A nanobody against ribosomal protein uS11

Our target is uS11, a protein of the small ribosomal subunit, from the Parcubacteria group of bacteria. The site is a patch where helix, strand and loop lie together, and the binder is a nanobody of 113 residues. Plausible as they may seem, the structures and binding effects that follow are computed predictions, and none has been measured.

The target sequence: MVRSRRRKVIRQVRTGHAHVQATYNNTIVTLSDLQGNVLAWSSAGRMGFRGPKKSTPYAAGVIVRDVVEKVKPYGLSEVSVFVRGVGSGREAAIRALHANGLQVLSIRDVTPIPHNGCRPPRPRRV

The starting nanobody: DVQLQASGGGSVQAGGSLRLSCVASQNVSSFLTVGWYRQVPGSQRERVALISFDSTIYAGSVEGRFTISRDNAKNSIYLQMNNLKPEDSAVYYCRASRYRDYWGQGTQVTVSS

A model of the two together, with the target as the first chain:
Amino acid sequence: MVRSRRRKVIRQVRTGHAHVQATYNNTIVTLSDLQGNVLAWSSAGRMGFRGPKKSTPYAAGVIVRDVVEKVKPYGLSEVSVFVRGVGSGREAAIRALHANGLQVLSIRDVTPIPHNGCRPPRPRRV
Amino acid sequence: DVQLQASGGGSVQAGGSLRLSCVASQNVSSFLTVGWYRQVPGSQRERVALISFDSTIYAGSVEGRFTISRDNAKNSIYLQMNNLKPEDSAVYYCRASRYRDYWGQGTQVTVSS
């Protein structure tokens, strides 16, 4: 709770990471600093989407607008993007990061490669 | 697999110009980011210039002197380097990114006083 303080300083984070989880049944976007400390996150469920609509490009756009608004006090301007999953909203989320004023520095797929029975999430259908 | 072939490096005196080229084995318009990085031995590879979607980003040390461009018809990425300084001497690598990173083999730029 902030009361009666005139000089509250919010630390500035010009460059950070964007983590996009675009799975079969959800889309989550998290913005963090370079050390991995979360600044804000949003998801399809949090924005009121249900069922198959959680993985749509439209939901991805709504999620990104929400999370970018939440990090405005930090002054975030550049992100390296790390994407997990192959859901249909993942490219839409990346494009929305750019459309909402963030400079996308790189895009890396960090979906885990299976070992001894571990499997990546299956691509989802819209 | 995508292959990037970098060329155009060489030796030049300070104040000179060079144009680096990077030819991709597939359509460069398919990448969301393309750019040039440079590295001197013993240092980390640093970003020089980037095209991200429809925006360009330059390192402060090269802004106003270097220009990145993309020619989708030739599947090529260029770096026009003007008013070169000795501190610009490095191996220059082109990079293209869309869910995976692809790197060129590098081209040496040497700027002498």

Residues are numbered sequentially along each chain, not by an antibody scheme. The target's helical face presents Arg90, Glu91, Ile94, Arg95 and His98. Nearby, a loop from Gln103 to Leu105 leads into a strand from Ser106 to Asp109. Each trial makes a replacement in the nanobody and is compared with the working design, the best so far.

Trial 1. We begin in CDR2 with F53G, which is predicted to weaken binding greatly. The binder's Phe53 lies against the target's Ile94, Arg95, His98 and Val104, spanning helix and loop. Glycine has no side chain to cover that surface, and the variant cannot be placed reliably on the target. Losing the ring's packing is the likely cause, and we keep phenylalanine.

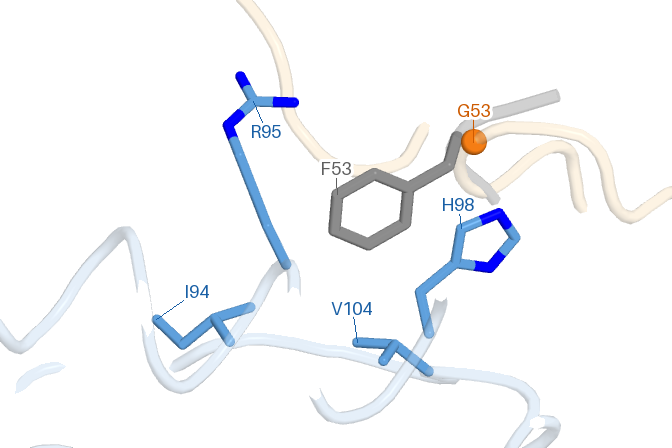
F53G, laid onto the earlier design's pose, is shown by the target's Ile94, Arg95, His98 and Val104, with the old side chain gray, the new residue orange and the target blue. Each close-up shows one of several predicted models, with close polar atoms joined by dashes; a bond that most other predictions lack is treated as absent in the text.

Trial 2. With L50R, also in CDR2, the nanobody is expected to be a much weaker binder. Its Leu50 rests against the target's Leu105, a simple hydrophobic pairing. Arginine brings a long, charged side chain to that oily spot, which probably explains why no dependable binding arrangement emerges. Leucine stays.

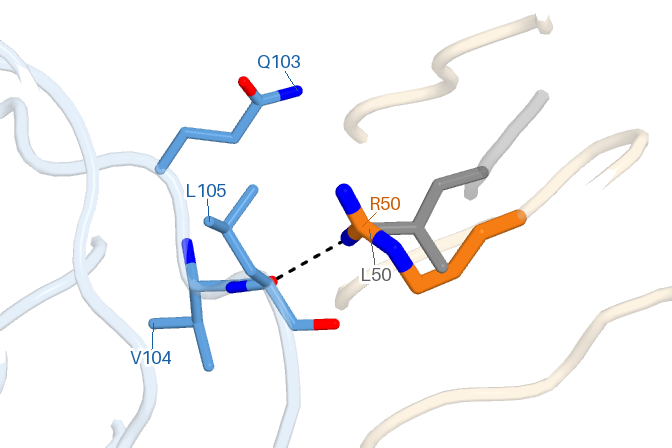
L50R is shown with the target's Gln103, Val104 and Leu105.

Trial 3. Moving to CDR3, S97V is predicted to weaken binding sharply. The binder's Ser97 forms a hydrogen bond to the backbone of the target's Ile107. Valine's branched side chain cannot make such a bond, and the modelled complex becomes uncertain. We can infer that this position needs a polar group, and serine remains.

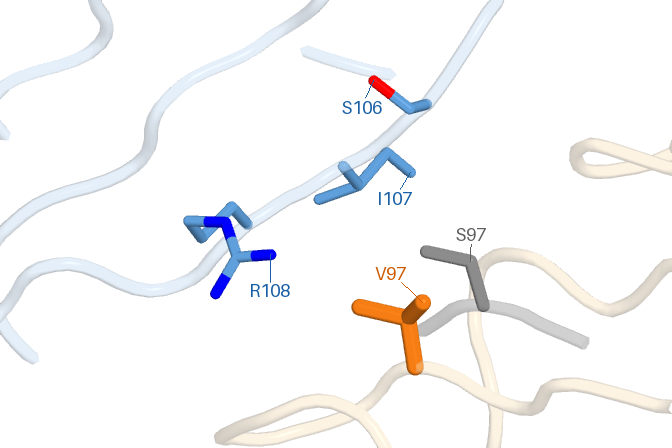
S97V appears beside the target's Ser106, Ile107 and Arg108.

Trial 4. Back in CDR2, S52N gives what is expected to be a far weaker binder. The binder's Ser52 is hydrogen-bonded to the backbone of the target's Val104. Asparagine is polar too, but its amide is bulkier and reaches farther than serine's hydroxyl. With no trustworthy structure for the variant, we can only suggest that the bond needs serine's geometry. The replacement is dropped.

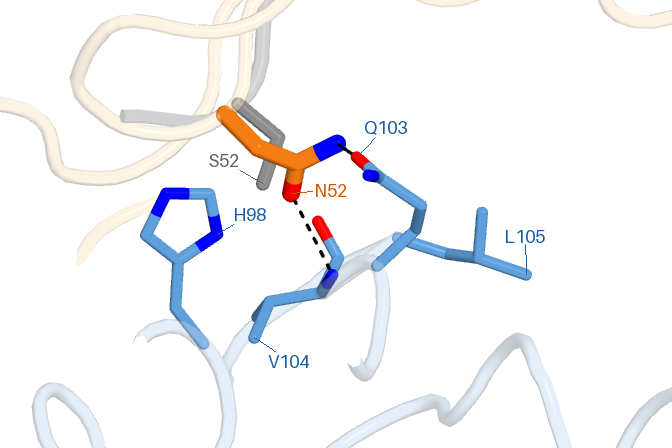
S52N is drawn with the target's His98, Gln103, Val104 and Leu105.

Trial 5. Next comes F53K, predicted to weaken binding by a wide margin. Lysine has a hydrocarbon stem, but it lacks the flat face that the binder's Phe53 offers to the target's Ile94 and Val104. It would also bring positive charge toward the target's Arg95. Either could contribute, though the variant's position is too uncertain to tell. Phe53 is retained.

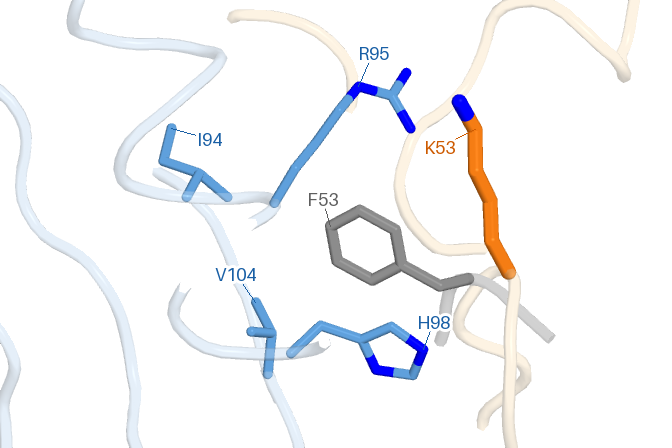
F53K, laid onto the earlier design's pose, is shown with the target's Ile94, Arg95, His98 and Val104.

Trial 6. In CDR3, Y99K is expected to make a much weaker binder. The binder's Tyr99 nestles among the target's Val83, Arg90, Ile94 and Ile107, hydrogen-bonds to Glu91, and pairs its backbone with that of Asp109. Lysine could in principle keep the backbone bond, yet no convincing complex results. That points to the aromatic side chain as the important part, so tyrosine stays.

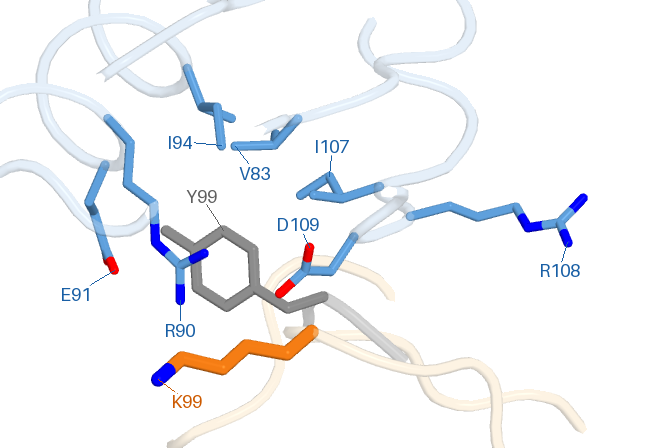
Y99K, laid onto the earlier design's pose, appears among the target's Val83, Arg90, Glu91, Ile94, Ile107 and Asp109.

Trial 7. The CDR2 replacement D54L is predicted to weaken binding severely. The binder's Asp54 makes a hydrogen bond with the target's His98. Leucine is of roughly similar shape but has no oxygen to accept that bond, and the variant finds no well-defined placement. A polar partner for the histidine seems to matter, and we keep aspartate.

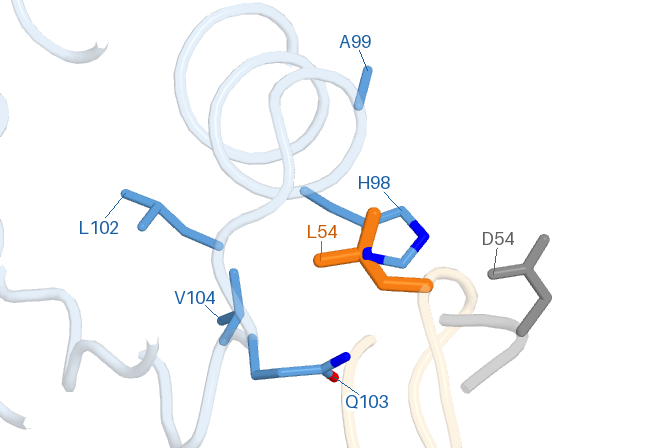
D54L, laid onto the earlier design's pose, is shown near the target's His98, Gln103 and Val104.

Trial 8. For R100Y, in CDR3, predicted binding is about the same. The binder's Arg100 only grazes the target's Ile107, and tyrosine does likewise. Exchanging a charge for a ring presumably matters little because this position sits at the fringe of the interface. The working design keeps its arginine.

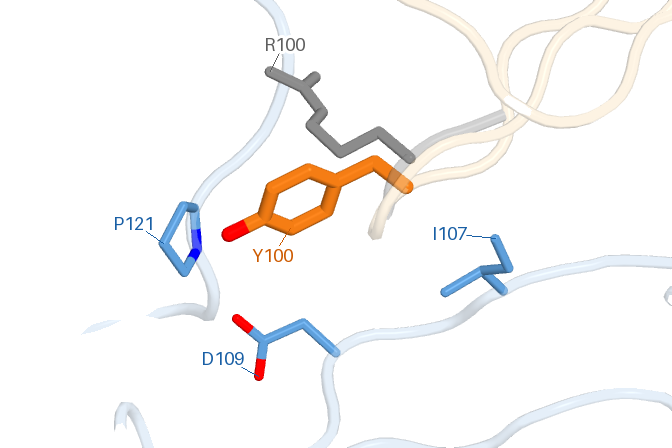
R100Y is drawn with the target's Ile107, Asp109 and Pro121.

Trial 9. With F53H, we have what is expected to be a far weaker binder. Histidine preserves a flat ring at the binder's position 53, but one that is smaller and more polar, and the model cannot settle on how the proteins meet. The patch around the target's Ile94 and Val104 appears to need a hydrophobic surface as well as a ring shape. Phenylalanine stays.

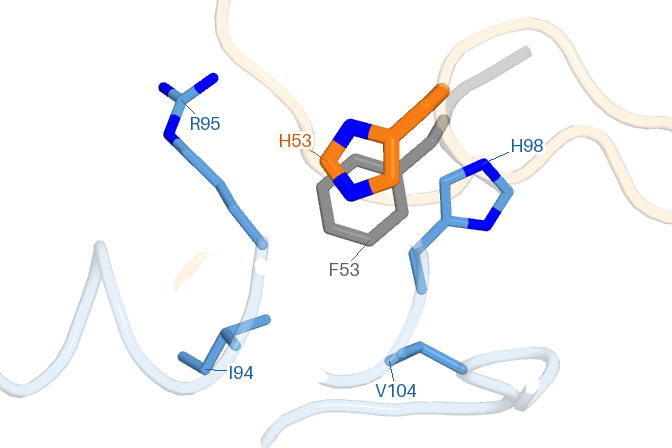
F53H is shown against the target's Ile94, Arg95, His98 and Val104.

Trial 10. S52G is predicted to weaken binding markedly. Glycine removes the hydroxyl with which the binder's Ser52 reaches the backbone of the target's Val104, and it may also loosen CDR2. The modelled arrangement is again unreliable. Since shrinking this residue fares as poorly as enlarging it to asparagine, serine probably supplies both the fit and the bond. We leave it in place.

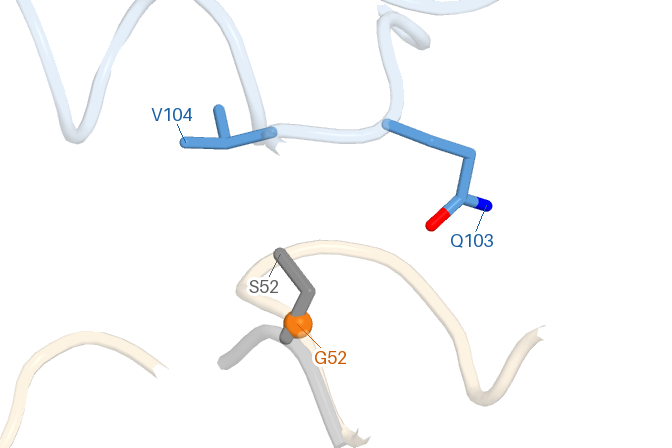
S52G, laid onto the earlier design's pose, appears beside the target's Gln103 and Val104.

Trial 11. Turning to CDR1, L32F is predicted to strengthen binding. The binder's Leu32 leans on the target's Ile107, and phenylalanine keeps that contact while extending to Glu91 on the helix. The binder's Tyr99 loses its hydrogen bond to Glu91, but the broader packing seems to outweigh this. Phe32 enters the working design.

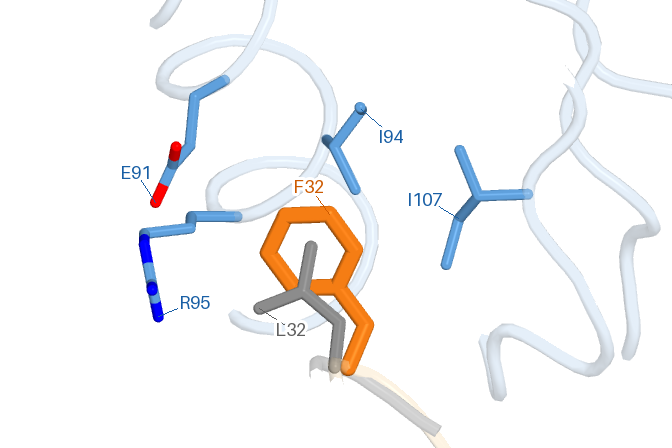
L32F is shown with the target's Glu91, Ile94, Arg95 and Ile107.

Trial 12. With S97N, the nanobody is expected to be a stronger binder. Asparagine preserves serine's hydrogen bond to the backbone of the target's Ile107 and adds contact with Ser106. The binder's Tyr99 also gains a backbone-to-backbone bond with Ile107. Set beside the valine result, this suggests that position 97 can take a larger residue if the hydrogen bond survives. We carry Asn97 forward.

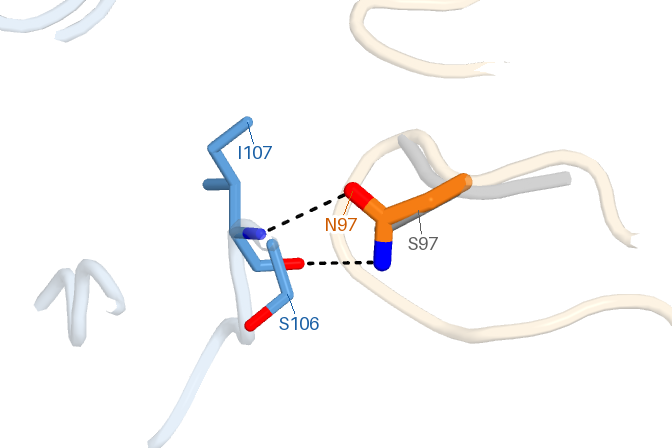
S97N is drawn next to the target's Ser106 and Ile107.

Trial 13. Now F32R, which is predicted to weaken binding. The new arginine still touches the target's Ile107 and forms a salt bridge with Glu91, while the binder's Tyr99 regains its bond to Glu91. However, Arg32 sits close to the target's positive Arg95, even as the binder's Arg98 is relieved of that same neighbor. Repulsion and the loss of nonpolar packing may cost more than the salt bridge returns. Phe32 stays.

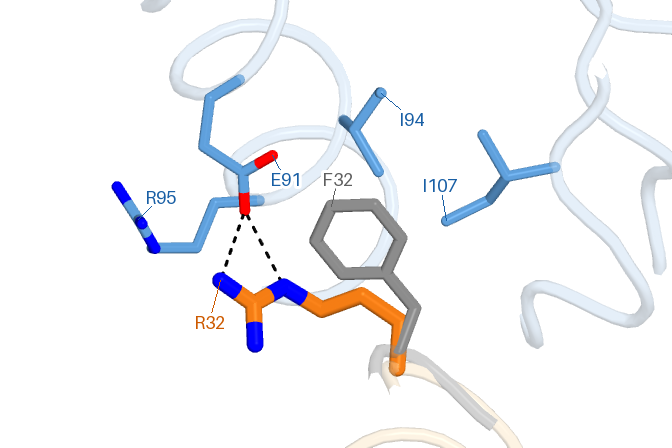
F32R appears among the target's Glu91, Ile94, Arg95 and Ile107.

Trial 14. F53R yields what is expected to be a much weaker binder. In the working design, Phe53 covers the target's Arg95, His98 and Val104, whereas arginine holds on only to His98. The binder's Asp54 also loses its hydrogen bond to that histidine. As with glycine, lysine and histidine, the likely problem is the missing hydrophobic ring, so we keep it.

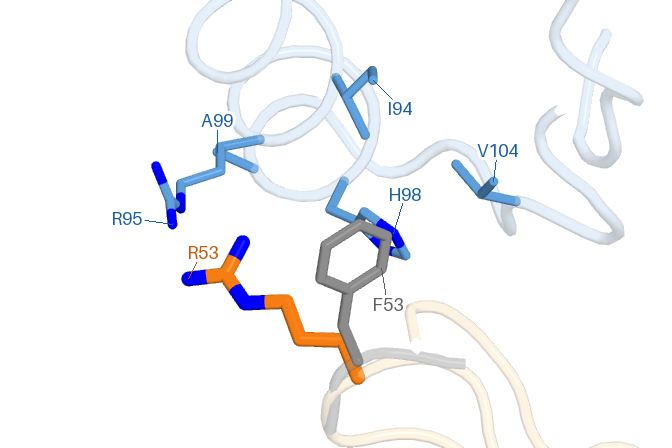
F53R is shown with the target's Ile94, Arg95, His98 and Val104.

Trial 15. F32M is predicted to leave binding essentially unchanged. Methionine meets the target's Glu91 and Ile107, just as phenylalanine does. The binder's position 32 therefore seems to need a nonpolar side chain with enough reach, whether aromatic or not. With no clear gain, the working design retains Phe32.

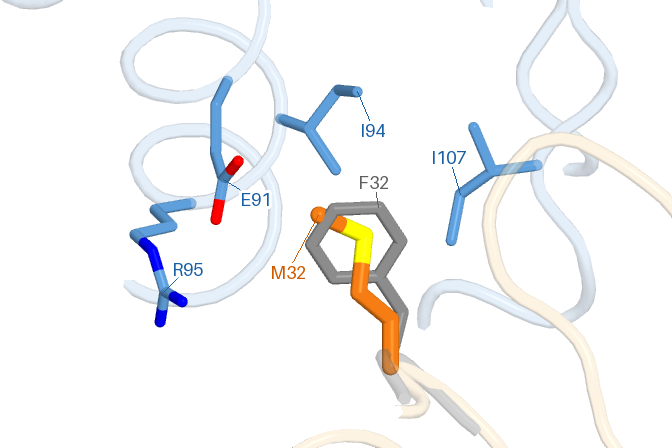
F32M is drawn with the target's Glu91, Ile94, Arg95 and Ile107.

Trial 16. Next door in CDR1, T33M is predicted to strengthen binding. The binder's Thr33 only brushes the target's Val104 and Leu105, while methionine lies along Val104, Leu105, Ser106 and Ile107. The binder's Phe53 now reaches Ile107, and the binder's own Arg95 gains a hydrogen bond to the target's Ser106. In exchange, the binder's Asn97 loses its contact with Ser106, and Tyr99 its backbone bond with Ile107. The long, flexible side chain plausibly fills space that threonine leaves open, and Met33 joins the working design.

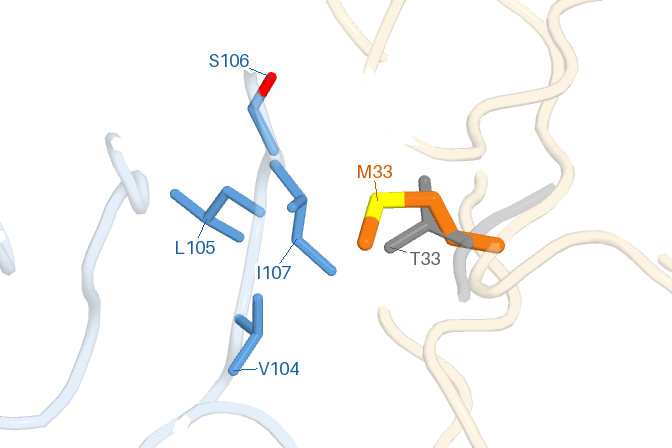
T33M is shown along the target's Val104, Leu105, Ser106 and Ile107.

Trial 17. With S52Y, the nanobody is expected to be a far weaker binder. Tyrosine gives up serine's bond to the backbone of the target's Val104, instead touching and hydrogen-bonding to His98. The binder's Phe53 trades Ile107 for Ile94, and Tyr99 gains a bond to the target's Arg90, but the binder's Arg47 and Leu50 both lose contact with the target's Leu105. The bulky ring appears to displace the nanobody from the loop. Ser52 stays.

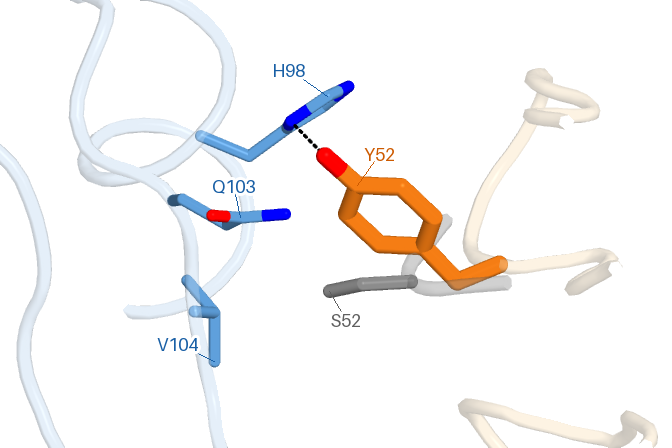
S52Y appears beside the target's His98, Gln103 and Val104.

The best design overall carries L32F, S97N and T33M. It is expected to be a much stronger binder than the starting nanobody, and its interface is modelled with confidence.

The final sequence: DVQLQASGGGSVQAGGSLRLSCVASQNVSSFFMVGWYRQVPGSQRERVALISFDSTIYAGSVEGRFTISRDNAKNSIYLQMNNLKPEDSAVYYCRANRYRDYWGQGTQVTVSS

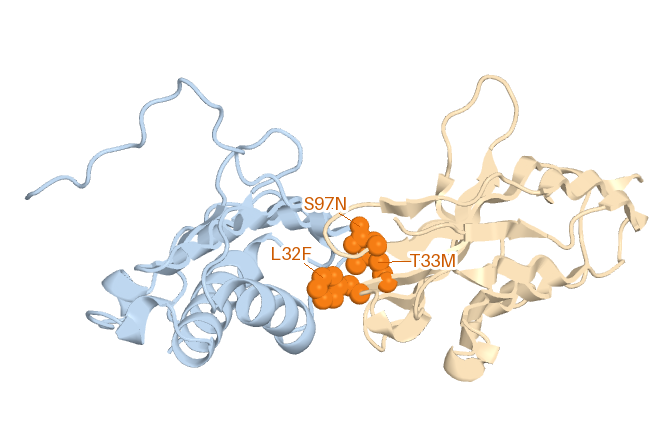
The whole final complex is shown with the target pale blue, the binder pale orange and the side chains that differ from the start as orange spheres.

So what does this target want from a binder? The predictions favor broad hydrophobic coverage of the surface between its helix and strand. That means phenylalanine at the binder's position 53, against the target's Arg95, His98, Val104 and Ile107, and tyrosine at 99, among Val83, Arg90, Ile94 and Ile107. They favor phenylalanine or methionine at 32, reaching Glu91 and Ile107, methionine at 33, lying along Val104 to Ile107, and leucine at 50, against Leu105.

They also favor well-fitted polar partners: serine at the binder's position 52 for the target's Val104 backbone, aspartate at 54 for His98, and asparagine at 97 for the Ile107 backbone. The binder's Arg95 and Arg98 add polar contacts in the model, but neither is tested here, and position 100 seems to matter little.

The predictions argue against positive side chains at the binder's positions 32, 50, 53 and 99, even where a salt bridge is on offer. They also discourage shrinking the ring at 53 or making it polar, putting nonpolar residues at 54 or 97, and changing the size of the serine at 52.